# Nanobody variants against a Sphingomonas nucleoside diphosphate kinase regulator

The starting design is a 117-residue nanobody (VHH) that sits across strands and adjoining loops of the nucleoside diphosphate kinase regulator from Sphingomonas. All structures and binding effects here are computed, with no experimental measurements behind them.

Target sequence: MYEVLTGGGERPPLHLGERESDLVSNLAVRAEHRQPLVAAMLLAEIDRAEIHDDANLPGDVVTLGATVKFVDERTARLRTVTLVLPGDANISLGRISILTPIGAALYGLSAGQTIDWPDRTGEQRRIRILAVEQPVRT

Starting design: QLQLVESGGGLVQAGGSLRLSCTASGSIGYGGWFRQGPGKEREFVAYINIVFDFTYYADSVKGRFTISRDNAKNTLYLQMNSLKSEDTAVYYCAAEKTLKAGEDPVWGKGTRVTVSS

Numbering runs sequentially along each chain and follows no antibody scheme. Binder Tyr30 and Leu99 gather around target Ala131 and Glu133, while binder Tyr47, Asn49 and Tyr56 meet target Leu130. Binder Glu96 pairs with target Lys69, and binder Phe52 and Phe54 rest on target loops.

## Leu99Arg

Binder Leu99 nestles among target Thr67, Lys69 and Ala131 to Glu133, with a backbone hydrogen bond to Glu133. Where Leu99Arg is made, predicted affinity drops steeply. The variant has no reliable placement, perhaps because arginine brings a long, positive side chain close to target Lys69.

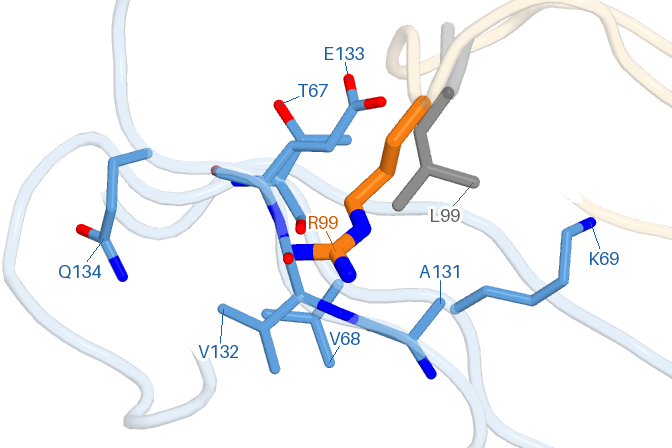
Leu99Arg overlaid on the earlier pose near target Lys69 and Glu133, with the old side chain gray, the new one orange and target residues blue. Here and below, any dashes link polar atoms that lie close in one sampled model; some don't hold up in repeat predictions, and the text doesn't count them.

## Phe54Tyr and Tyr56Gly

Binder Phe54 touches target Gly112, while binder Tyr56 lies against target Arg128 and Leu130 and hydrogen-bonds to Glu73 and Arg128. The pair is predicted to leave the binder far less able to bind. Its pose is uncertain. Removing the side chain at 56 is a plausible cause, but neither mutation is isolated.

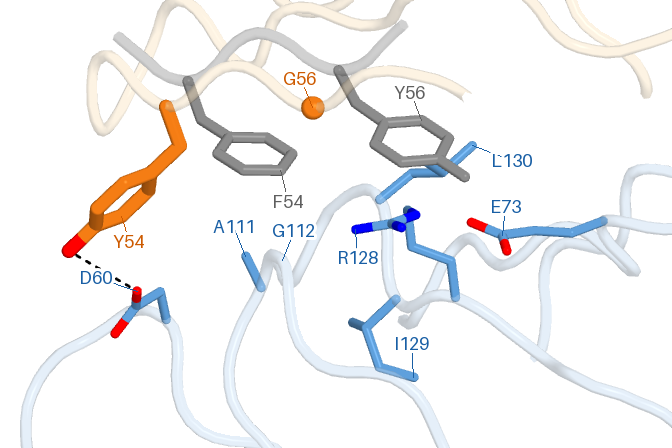
Phe54Tyr and Tyr56Gly near target Glu73, Gly112, Arg128 and Leu130.

## Ala101His and Pro105Trp

Binder Ala101 fits against target Val81 and Gly94, and binder Pro105 grazes target Lys69. Relative to the current lead, still the starting design, these mutations are computed to strongly disfavor complex formation. No dependable pose emerges, and either larger side chain could crowd the interface.

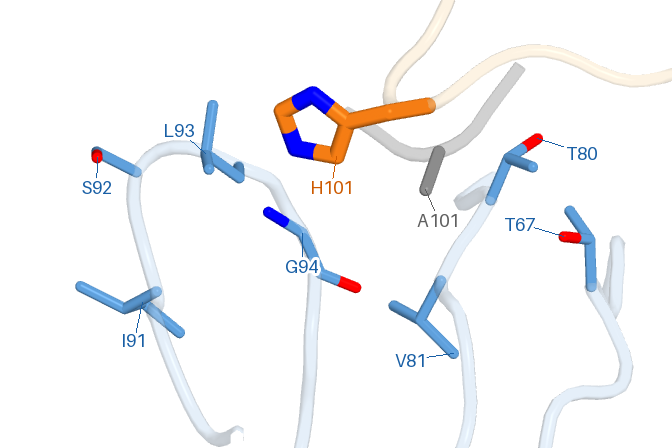
Ala101His near target Val81, Leu93 and Gly94.

## Phe52Pro

Binder Phe52 covers target Gly59 and Asp60. With proline here, modelled affinity falls sharply. The binder cannot be placed with confidence. Proline may reach the target loop poorly or distort the binder's own backbone.

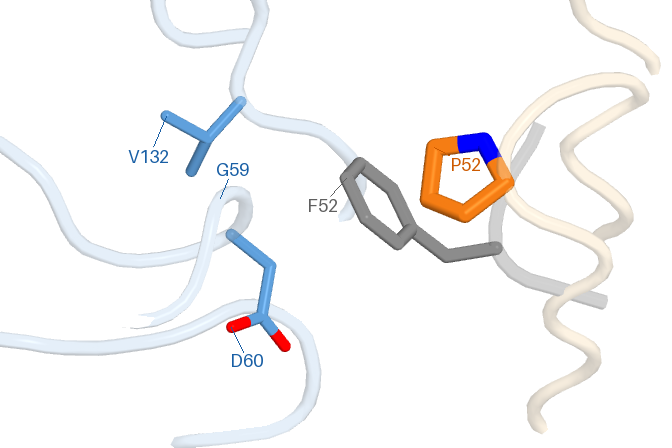
Phe52Pro near target Gly59 and Asp60.

## Tyr56Trp

Binder Tyr56 combines ring packing with hydrogen bonds to target Glu73 and Arg128. The Tyr56Trp variant is expected to bind less well. Tryptophan still lies against target Arg128 and Leu130 but makes neither bond, which suggests that a larger ring cannot replace suitably placed polar atoms.

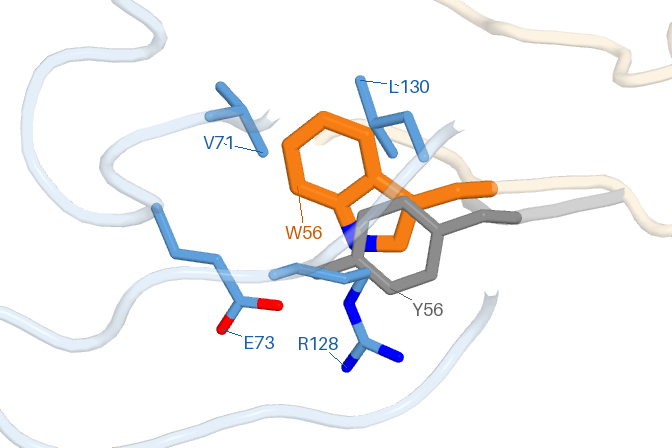
Tyr56Trp near target Glu73, Arg128 and Leu130.

## Glu96Trp

Binder Glu96 forms a salt bridge with target Lys69. Compared with the current lead, Glu96Trp heavily disfavors the predicted complex. Its new contacts are unclear, but trading a complementary charge for a bulky neutral ring is the likely cost.

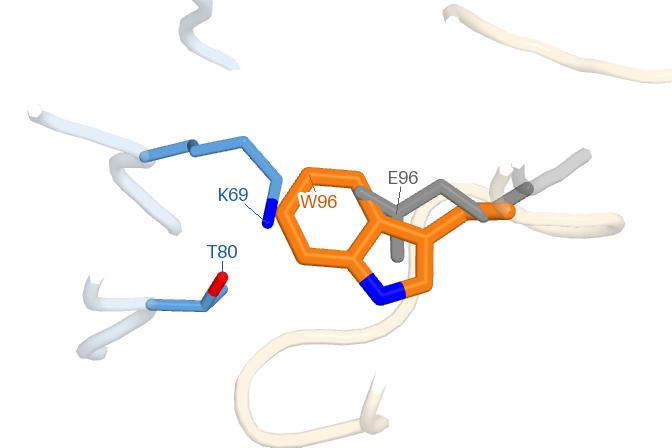
Glu96Trp overlaid on the earlier pose near target Lys69 and Thr80.

## Phe54Ser

Binder Phe54 leans on target Gly112. Where Phe54Ser is made, predicted affinity climbs, and this design becomes the current lead.

Serine has no lasting target contact. Elsewhere, binder Arg42 now meets target Ala76, and binder Phe44 reaches target Glu73 and Leu130, while binder Asn49 and Tyr56 lose their hydrogen bonds to the target. Removing the ring may let the nanobody settle differently, though these mixed changes do not clearly explain the gain.

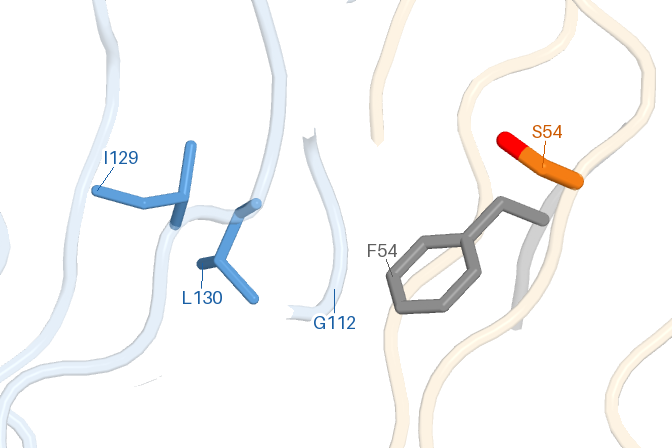
Phe54Ser near target Gly112, Ile129 and Leu130.

## Ala101Asp

The methyl group of binder Ala101 sits by target Val81 and Gly94. Ala101Asp is predicted to leave the binder much less able to bind. No trustworthy pose results. A carboxylate probably pays too much to shed water in this close, largely nonpolar spot.

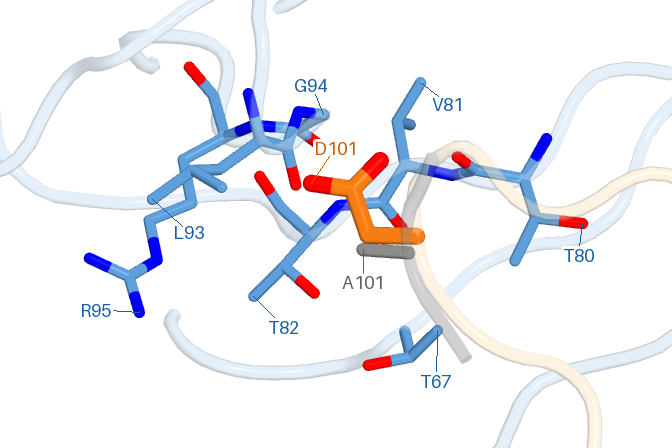
Ala101Asp overlaid on the earlier pose near target Val81 and Gly94.

## Asn49Ile

In the current lead, binder Asn49 only brushes target Leu130, Ala131 and Val132. Asn49Ile is computed to make complex formation far less favorable. The placement is uncertain, and such light contacts do not explain the loss. A branched, nonpolar side chain may fit poorly beside the target backbone.

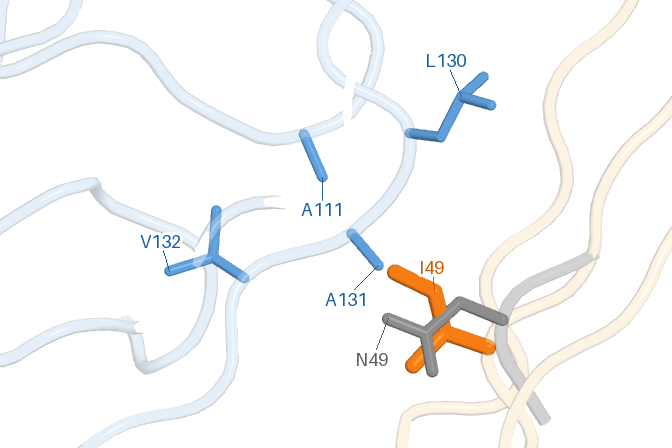
Asn49Ile near target Leu130, Ala131 and Val132.

## Tyr56Gln and Gly102His

Binder Tyr56 now rests on target Ala111, Gly112 and Leu130, and binder Gly102 shares a backbone-to-backbone hydrogen bond with target Thr80. With both mutations, modelled affinity rises, and the pair joins Ser54 in the current lead.

Gln56 stays against target Gly112 and Leu130 and hydrogen-bonds to Arg128 and the backbone of Ile129 and Leu130. Binder Tyr57 gains a backbone bond to target Arg128, while binder Tyr47 leaves target Lys69. His102 keeps the Thr80 bond, bonds to the backbone of target Ile91 and Ser92, and touches Ser92 to Gly94. This comparison alone cannot apportion the credit.

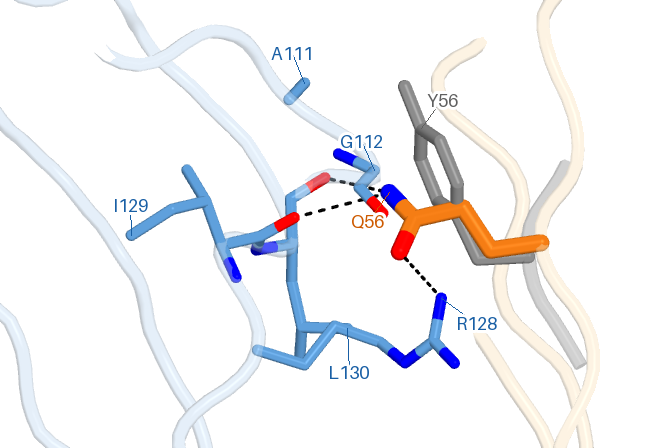
Tyr56Gln near target Arg128, Ile129 and Leu130.

## Gln56Tyr

Binder Gln56 hydrogen-bonds along the target strand from Arg128 to Leu130. Restoring tyrosine, with His102 kept, is expected to leave the binder far less able to bind. The ring touches target Ala111, Gly112 and Leu130 without those bonds, and binder Arg42 and Tyr57 lose backbone bonds too. Glutamine's flexible amide, both donor and acceptor, seems the better match for this strand.

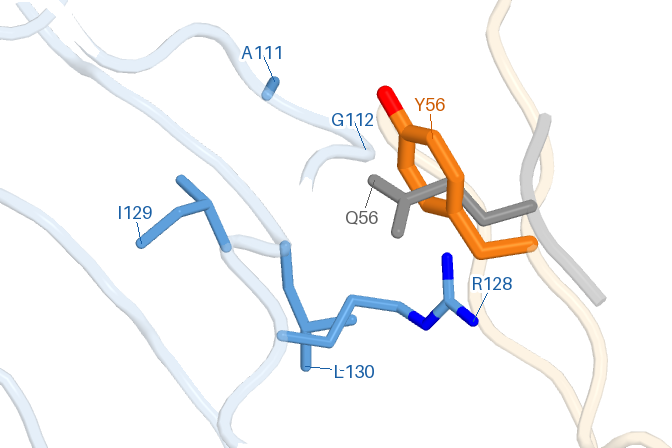
Gln56Tyr near target Ala111, Gly112, Arg128 and Leu130.

## Phe52Tyr and Ala101Phe

Binder Phe52 contacts target Gly59 and Asp60, and binder Ala101 contacts target Val81 and Gly94. Relative to the current lead, the pair is predicted to strongly disfavor binding. Tyr52 retains only Gly59, and Phe101 leaves Val81 to lie along target Ser92 to Gly94. Hydrogen bonds from binder Tyr30 to target Glu133 and binder Gln56 to target Arg128 disappear. Bulk at 101 may displace the binder, although Tyr52 could also contribute.

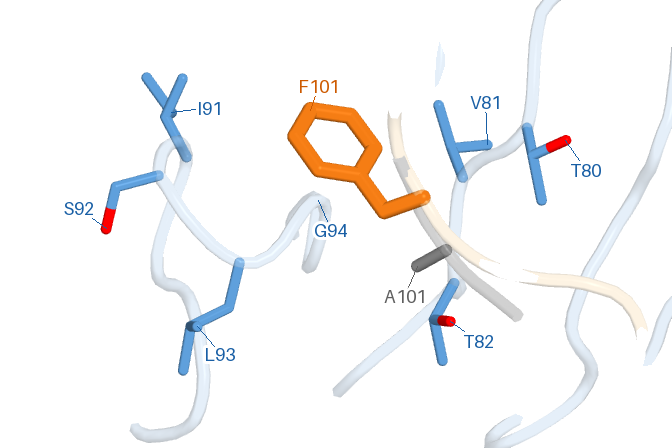
Ala101Phe near target Val81, Ser92, Leu93 and Gly94.

## Tyr30Val

Binder Tyr30 lies over target Ala131 and Glu133 and hydrogen-bonds to the latter. Where Tyr30Val is made, computed affinity plunges. The pose is unresolved, but valine lacks a hydroxyl and is probably too short to cover the same surface.

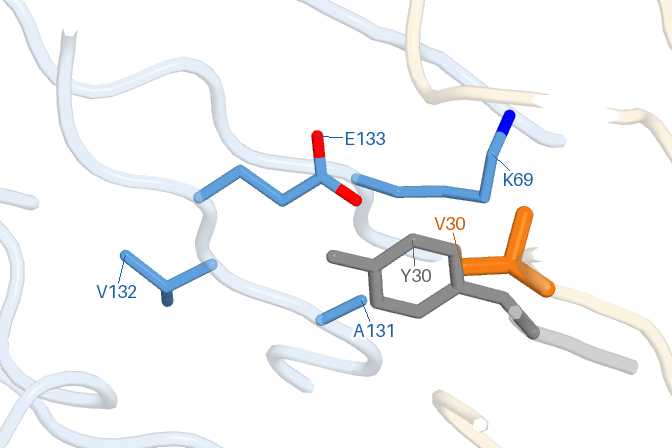
Tyr30Val near target Ala131 and Glu133.

## His102Gly

Binder His102 engages target Ile91 to Gly94 as well as the Thr80 backbone. The His102Gly variant is predicted to be better able to bind, and becomes the current lead. Glycine keeps only the Thr80 bond, so contacts do not explain the gain. Its backbone freedom may suit the binder loop. The earlier paired improvement therefore appears to come from Gln56.

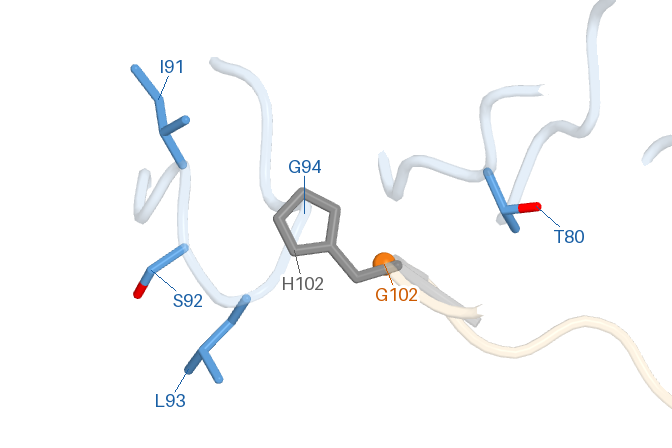
His102Gly near target Thr80, Ile91 and Ser92.

## Tyr47Phe and Lys100Asn

Binder Tyr47 sits against target Leu130, and binder Lys100 skims target Thr80. Together, these mutations leave predicted complex formation about unchanged, and neither is carried forward. Phe47 touches target Lys69, Leu130 and Ala131, Asn100 stays peripheral, and binder Leu99 loses its backbone bond to target Glu133. The gains and losses may cancel.

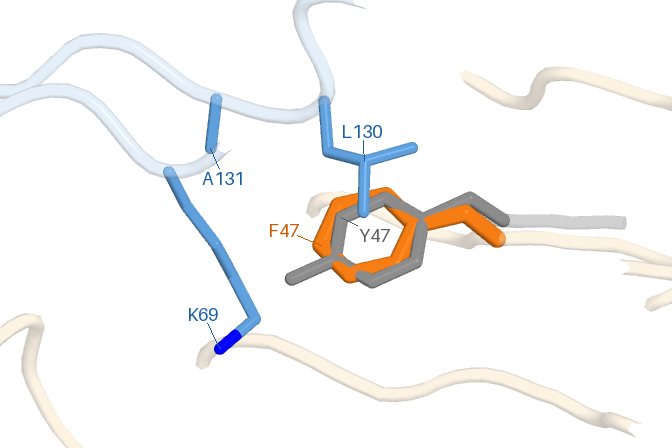
Tyr47Phe near target Lys69, Leu130 and Ala131.

## Thr98Pro and Leu99Phe

Binder Thr98 scarcely reaches target Glu133, whereas binder Leu99 sits among target Thr67, Lys69, Ala131 and Glu133. With both replaced, predicted affinity falls a long way. No clear binding arrangement emerges. Proline could bend the loop, phenylalanine could overfill the site, or both.

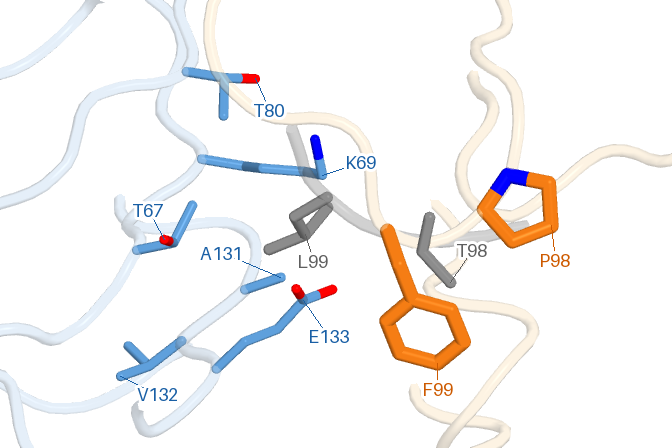
Thr98Pro and Leu99Phe near target Thr67, Lys69 and Glu133.

## Phe52Leu

In the current lead, binder Phe52 rests on target Gly59. The Phe52Leu variant is expected to bind about equally well, and the lead keeps phenylalanine. Leucine touches target Gly59 and Asp60, suggesting that a hydrophobic side chain serves here without being aromatic.

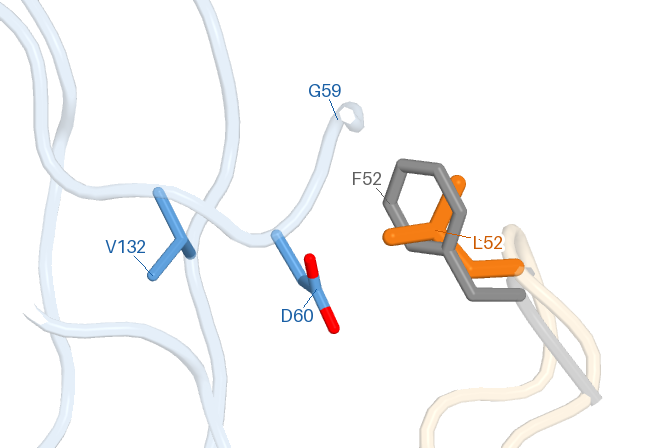
Phe52Leu near target Gly59 and Asp60.

## The design with Phe54Ser and Tyr56Gln

The highest-ranked design differs from the start by Phe54Ser and Tyr56Gln. It is predicted to bind far better than the start, with a confidently modelled interface.

Final design: QLQLVESGGGLVQAGGSLRLSCTASGSIGYGGWFRQGPGKEREFVAYINIVFDSTQYADSVKGRFTISRDNAKNTLYLQMNSLKSEDTAVYYCAAEKTLKAGEDPVWGKGTRVTVSS

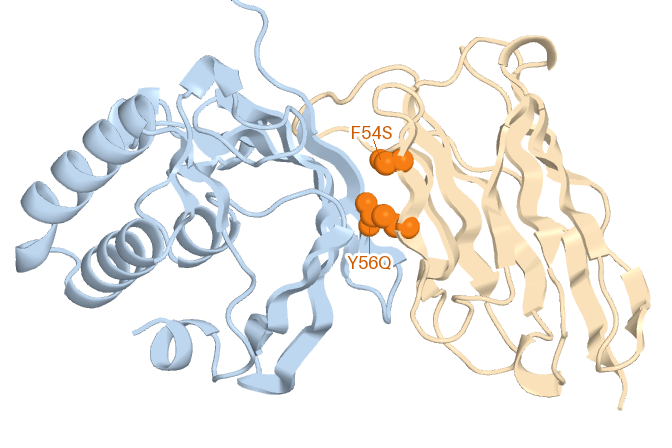
The whole final complex, with the target pale blue, the binder pale orange and the Ser54 and Gln56 side chains as orange spheres.

## What this target wants from a binder

The predictions favor polar partners along the target's strands. Binder Gln56 bonds to target Arg128 through Leu130, binder Tyr30 to target Glu133, and the backbone of binder Gly102 to target Thr80. Acidic binder residues Glu96 and Asp59 pair with target Lys69 and Arg126, respectively.

They also favor nonpolar side chains of matching size: leucine at binder position 99, alanine at 101, and phenylalanine or leucine at 52. Binder Phe34, Pro105 and Trp107 surround target Leu78, and binder rings at 44 and 47 cover target Leu130, though none of these is varied alone. Serine at 54 and glycine at 102 outrank larger residues that touch more of the target.

On the binder, the predictions argue against arginine at 99, aspartate at 101, proline at 52, isoleucine at 49, valine at 30, tryptophan at 96, and tyrosine or tryptophan in place of Gln56. Rings at 99 and 101 also look unfavorable, although that evidence comes only from paired mutations.